The target was a bacterial two-component system regulatory protein.

Target sequence: MQREPFDPPVMSTERSILLVEDNPADLDLTLRAFRRRHLLNPLLVARDGQEALDFIPRWSAGEPLPLVVLLDLKLPKVPGLEVLRTFKANPLTRPVPVVVLTTSDEDADIESAYSLGANSYILKPVDFDKFTQVASQIELYWCALNKPARQ

Starting minibinder sequence: SESAEEFFREALELKRDLREGKMSDQELINEIFRLANEFAKENPEFAEFFEQTAFDVLFFVARRR

Predicted starting complex, target first:
Amino acid sequence: MQREPFDPPVMSTERSILLVEDNPADLDLTLRAFRRRHLLNPLLVARDGQEALDFIPRWSAGEPLPLVVLLDLKLPKVPGLEVLRTFKANPLTRPVPVVVLTTSDEDADIESAYSLGANSYILKPVDFDKFTQVASQIELYWCALNKPARQ
Amino acid sequence: SESAEEFFREALELKRDLREGKMSDQELINEIFRLANEFAKENPEFAEFFEQTAFDVLFFVARRR
Repeated sequence: MQREPFDPPVMSTERSILLVEDNPADLDLTLRAFRRRHLLNPLLVARDGQEALDFIPRWSAGEPLPLVVLLDLKLPKVPGLEVLRTFKANPLTRPVPVVVLTTSDEDADIESAYSLGANSYILKPVDFDKFTQVASQIELYWCALNKPARQ
Repeated sequence: SESAEEFFREALELKRDLREGKMSDQELINEIFRLANEFAKENPEFAEFFEQTAFDVLFFVARRR
């Protein structure tokens, strides 16, 4: 299907973040956490496991893959572990990193998620401010490692 | 201390590979979490440090442009 020449540029969803979260309060808190970090990445939202899986045909058709998926395991319709299993079984989506969202670090599903290929987990509510307390020490180490060896 | 220096050296190499076009954004994110998990297994007392560093790299990649 050909379109007129000079269609306006399509704004890219490259470098997007897919957030899979059914709870509106947790979704709002996560969005606020991203805003506090000044992240301008396109944010794609799936509010249940089926909505998450419905992205697969869009990606197969050429829509850019997200940088990372933030995945709540407790989802209606399709459970989060099944979403994770599906993403990691599909060669197209397997390279996309997945970070799990959970309310407890004692959740038995965390170990299942790692077995299925999850990269890490975050305790809800999402709060990235922990890095500011450690990040100044990390920045000093990072700068020291980047110095030329001449000195 | 020695493990932390090794971890930072490997993380720096990944960052260089990204700048030089040898690695995609998703590949970098996967590799830094793989490294963080590997070093955390060997040095559990530093696990939070490695994990936080991996998230710092994720945010660096996300903000890059």

All structures and binding effects described here came from computation rather than experiment.

The N30D/Q52L design was predicted to bind far more weakly than the starting baseline. In binder helix 2, N30 had hydrogen-bonded to target N119 and the P95 backbone, while Q52 in helix 3 lay against target F131. The variant could not be placed reliably. Aspartate cannot donate a hydrogen bond to a backbone carbonyl, which may have contributed.

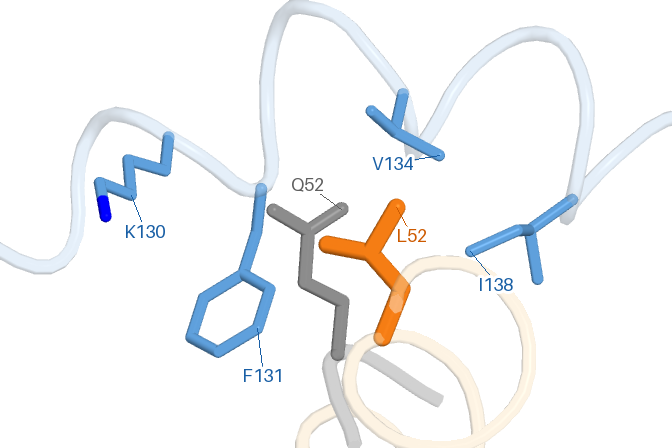
Q52L overlaid on the baseline pose, with the old side chain gray, the new one orange and target K130, F131, V134 and I138 blue. In every panel, a dashed line is a polar contact in that particular model; the discussion ignores those that don't recur across predictions.

F8L/L12E/Q52G also greatly reduced predicted binding, leaving no dependable pose. In binder helix 1, F8 had packed against target I138 and Y141, and L12 had grazed target W142. A smaller side chain and a new charge plausibly suited this nonpolar patch poorly, while glycine may have loosened helix 3.

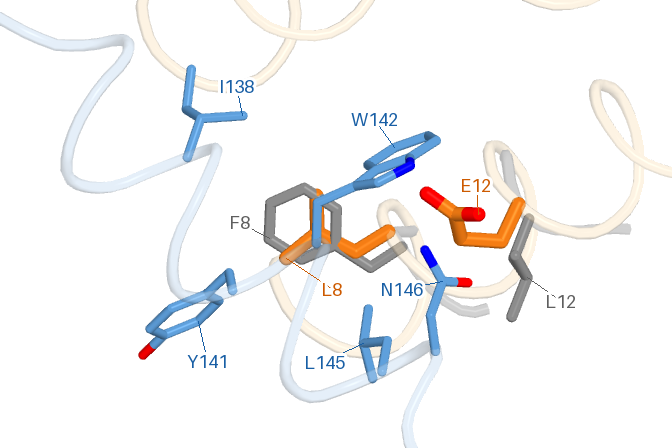
F8L and L12E overlaid on the baseline pose near target I138, Y141 and W142.

L12R/E51Q/F59P was a much poorer predicted binder, with an uncertain orientation. Binder L12 and E51 had made only glancing contacts, but F59 had rested against target R37, L39, F128 and F131. Proline removed that aromatic ring and probably distorted helix 3.

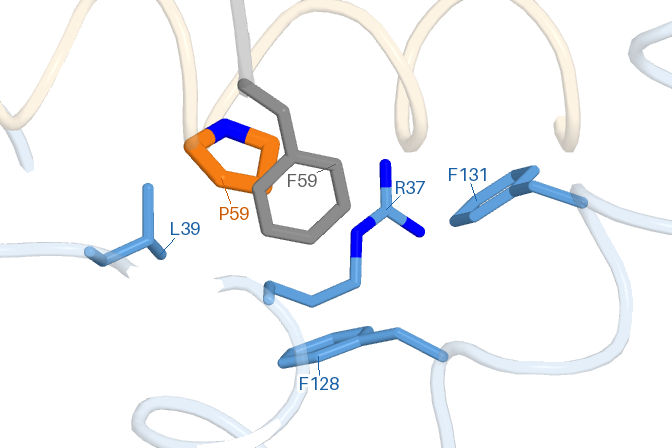
F59P superimposed on the baseline pose with target R37, L39, F128 and F131.

A11V/L12E was predicted to impair binding severely, and no reliable complex emerged. Binder A11 had lacked a persistent target contact and L12 only brushed target W142, so the contacts explained little. Valine's low helix propensity or the added charge might have unsettled helix 1.

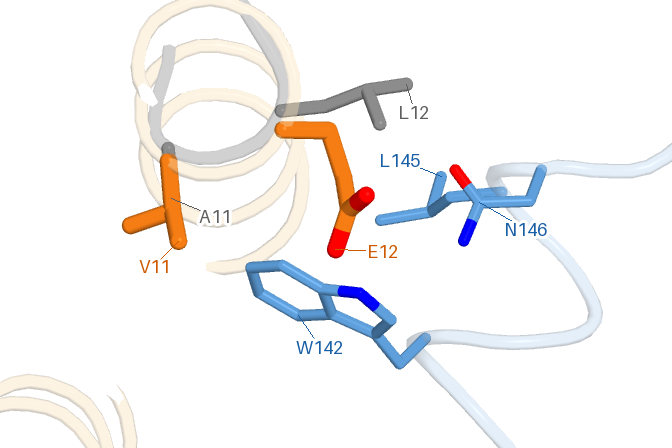
A11V and L12E on the baseline pose beside target W142, L145 and N146.

With F8W/V61N, predicted binding was far weaker and the pose unresolved. Binder V61, late in helix 3, had touched target L67 and hydrogen-bonded through its backbone to target R15. Polar asparagine may have been a poor partner for that leucine, or tryptophan too bulky for the site binder F8 had occupied.

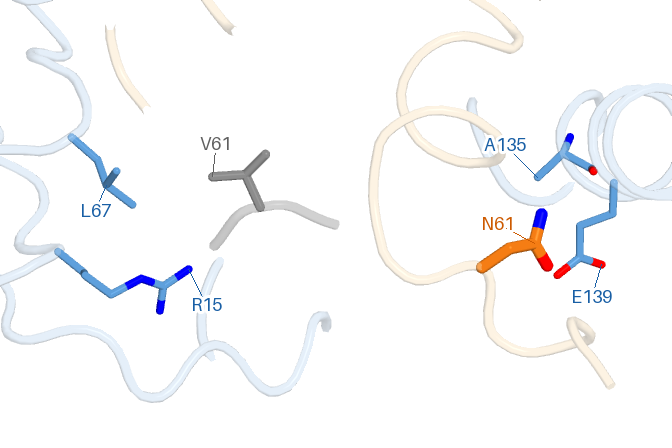
V61N on the baseline pose near target R15 and L67.

Q26K/T53F/A62Y was predicted to diminish binding sharply and gave no trustworthy placement. Binder Q26 had hydrogen-bonded to the target P66 backbone, T53 had skimmed target I138, and the A62 backbone had bonded to target R15 and N41. Two new aromatic rings could have crowded helix 3, although no replacement was tested alone.

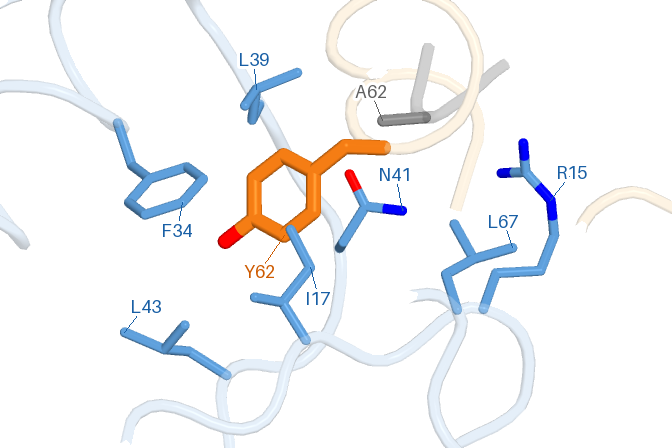
A62Y overlaid on the baseline pose among target R15, L39, N41 and L67.

I29F/E51Q/T53V likewise left predicted binding much reduced and the pose uncertain. Of these binder positions, only I29 in helix 2 had been firmly engaged, against target L67 and P97. Phenylalanine kept the hydrophobicity but perhaps did not fit the space.

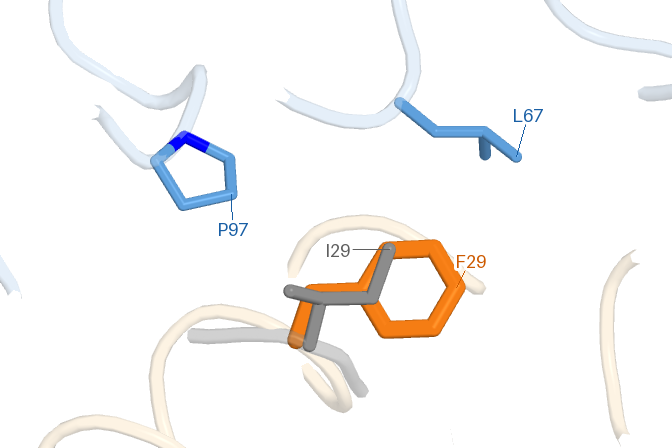
I29F beside target L67 and P97.

E51H/D56E was predicted to improve binding and became the baseline. Both original helix 3 residues had scarcely reached the target. Now H51 packed against target I122, while E56 formed a salt bridge with target R37 and met A135 and I138, presumably through glutamate's extra reach. The binder also shifted, gaining a hydrogen bond from its R19 to target N146 and losing those to the target P95 and N119 backbones. Neither replacement could be credited separately.

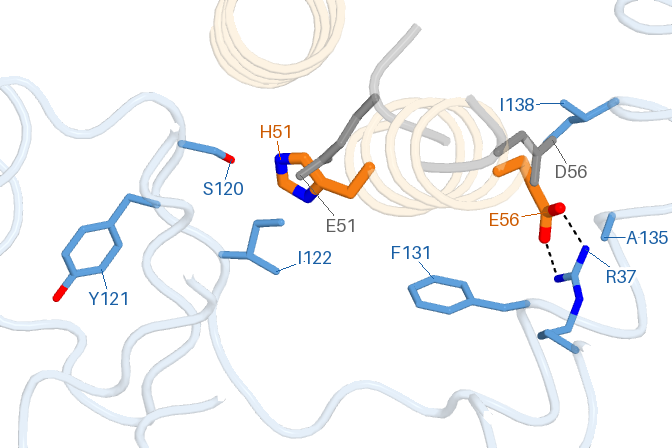
E51H and D56E with target R37, I122, A135 and I138.

Adding T53W/F59Q made predicted binding far weaker, with no credible pose. In the new baseline, binder T53 had contacted target I138, and F59 had lain against target F34, R37 and L39. Glutamine probably covered this largely nonpolar surface poorly, and tryptophan may have been oversized.

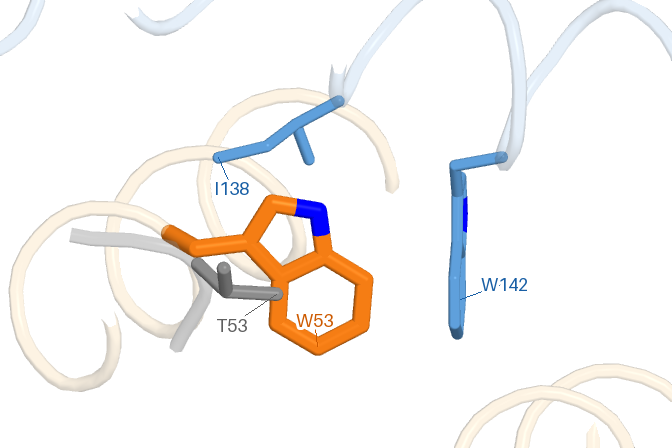
T53W superimposed on the baseline pose near target I138 and W142.

K15A/L58H was a far poorer predicted binder and could not be positioned with confidence. Binder K15 had contacted target W142 and N146, hydrogen-bonding to the W142 backbone, while L58 had met target V68. Shortening the first side chain or making the second polar could each have weakened packing.

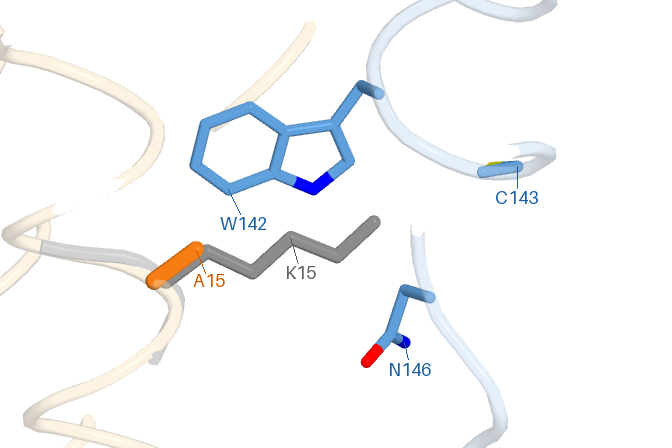
K15A on the baseline pose beside target W142, C143 and N146.

K15V/Q26H/K41R was predicted to boost binding greatly and joined E51H/D56E in the baseline. Binder V15 gave up lysine's hydrogen bond but stayed against target W142. H26 retained the bond to the target P66 backbone, though not that to L67, and extended its packing from target L67 and P97 to L65 and V96. Binder R41 merely grazed target E111 and Y114. Elsewhere, binder F8 traded target Y141 for V134 and Q137. Broader packing by the histidine ring and a resettled helix 1 were both plausible contributors.

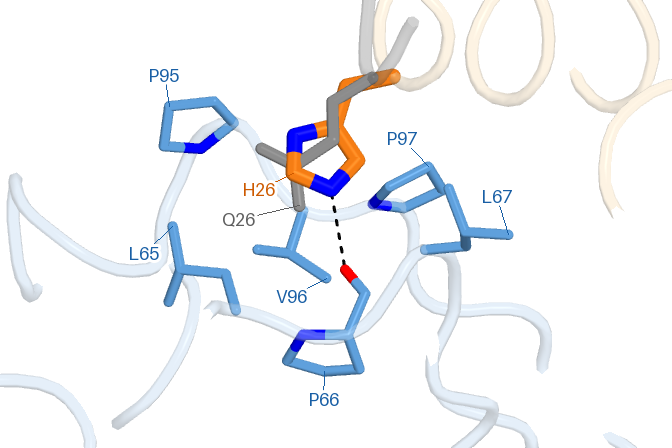
Q26H among target L65, P66, L67, V96 and P97.

Against this baseline, L12E/Q52G reduced predicted binding. Binder L12 had packed against target I138 and Y141, whereas E12 held no lasting contact. G52 only brushed target F131, where glutamine had engaged both V126 and F131. Lost coverage of these hydrophobic residues was a likely cause.

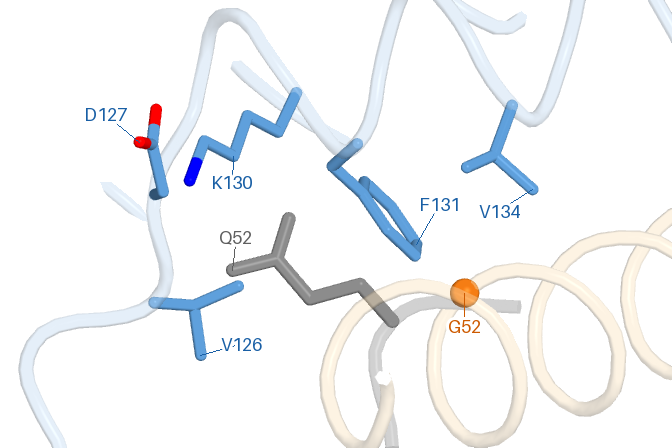
Q52G near target V126, F131 and V134.

N37L/L58P was predicted to impair binding heavily. Binder L37 still touched target Y114 but lacked asparagine's hydrogen bond to it. P58 remained against target V68, so any harm from proline more likely arose from strain in helix 3.

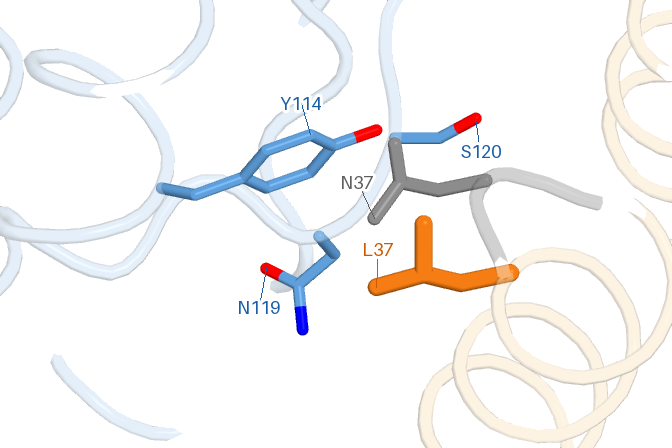
N37L with target Y114, N119 and S120.

Predicted binding was weaker with Q52F/E56Y. Binder F52 kept target F131 but lost V126, and Y56 packed against target I138 and E139 in place of the salt bridge to R37 and contact with V134. Added aromatic surface apparently did not repay these losses.

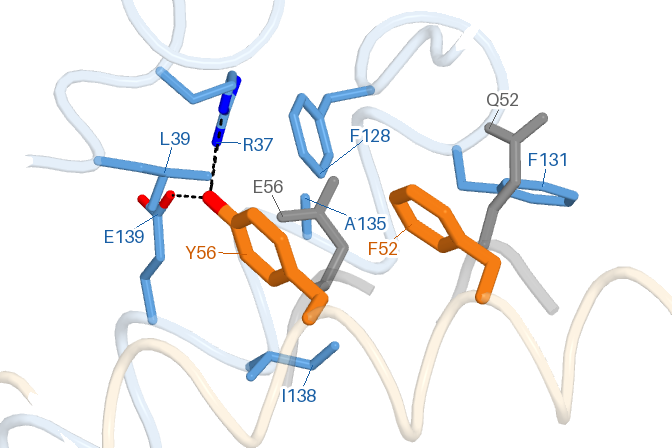
Q52F and E56Y with target R37, F131, I138 and E139.

N30S/F33W/F60M greatly diminished predicted binding. Binder S30, probably too short, lost the hydrogen bonds to target P95 and N119. W33 kept target V99 and S120 but no longer met N119 or I122. In helix 3, M60 retained target W142, where phenylalanine had also covered I138 and E139.

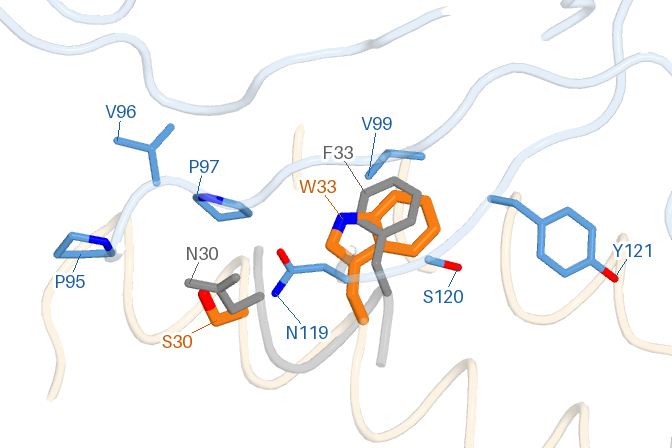
N30S and F33W near target P95, P97, V99, N119 and S120.

F33W/H51Y/R65Q was a poorer predicted binder than the baseline. Binder F33 and H51 had both packed against target I122, but neither larger ring did, with Y51 lying against target S120 instead. Q65, in the binder's terminal loop, made only fleeting contacts. Uncovering I122 may have outweighed a new salt bridge between binder R63 and target E139.

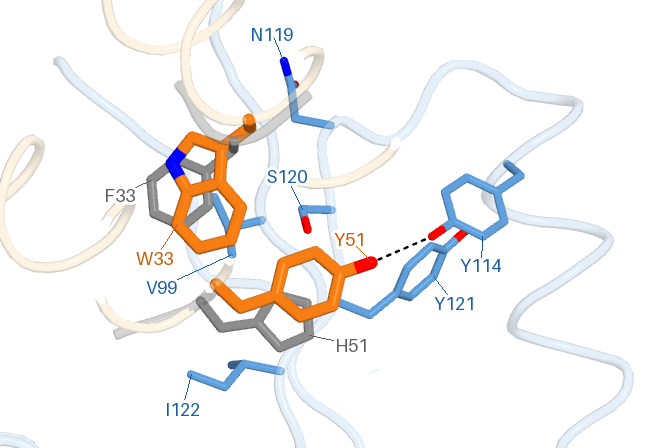
F33W and H51Y with target V99, N119, S120 and I122.

The best design carried K15V/Q26H/K41R/E51H/D56E and was predicted to bind far more strongly than the start, with a confidently modelled interface.

Final sequence: SESAEEFFREALELVRDLREGKMSDHELINEIFRLANEFARENPEFAEFFHQTAFEVLFFVARRR

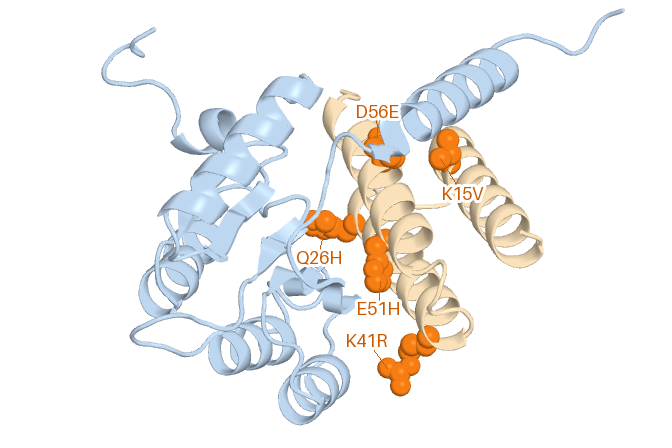
The final complex, with the target pale blue, the binder pale orange and the replaced side chains as orange spheres.

Overall, the predictions favored closely fitted hydrophobic side chains on all three binder helices, although grouped replacements left individual preferences as inferences. In helix 1, F8, L12 and V15 covered the target helix bearing I138, Y141 and W142. In helix 2, H26 and I29 met target L67 and P97, and F33 shared target I122 with H51 of helix 3. Further along, aliphatic L58 suited target V68, while aromatic F59 and F60 reached target F128 and W142, respectively. The favored polar residues were asparagine at 30 and 37, hydrogen-bonding to target N119 and Y114, glutamine at 52 across target V126 and F131, and glutamate at 56 opposite target R37. The predictions disfavored designs with proline or glycine in helix 3, charge at 12, polar residues at 58, 59 or 61, or bulkier aromatics at 8, 29, 33, 53 or 62.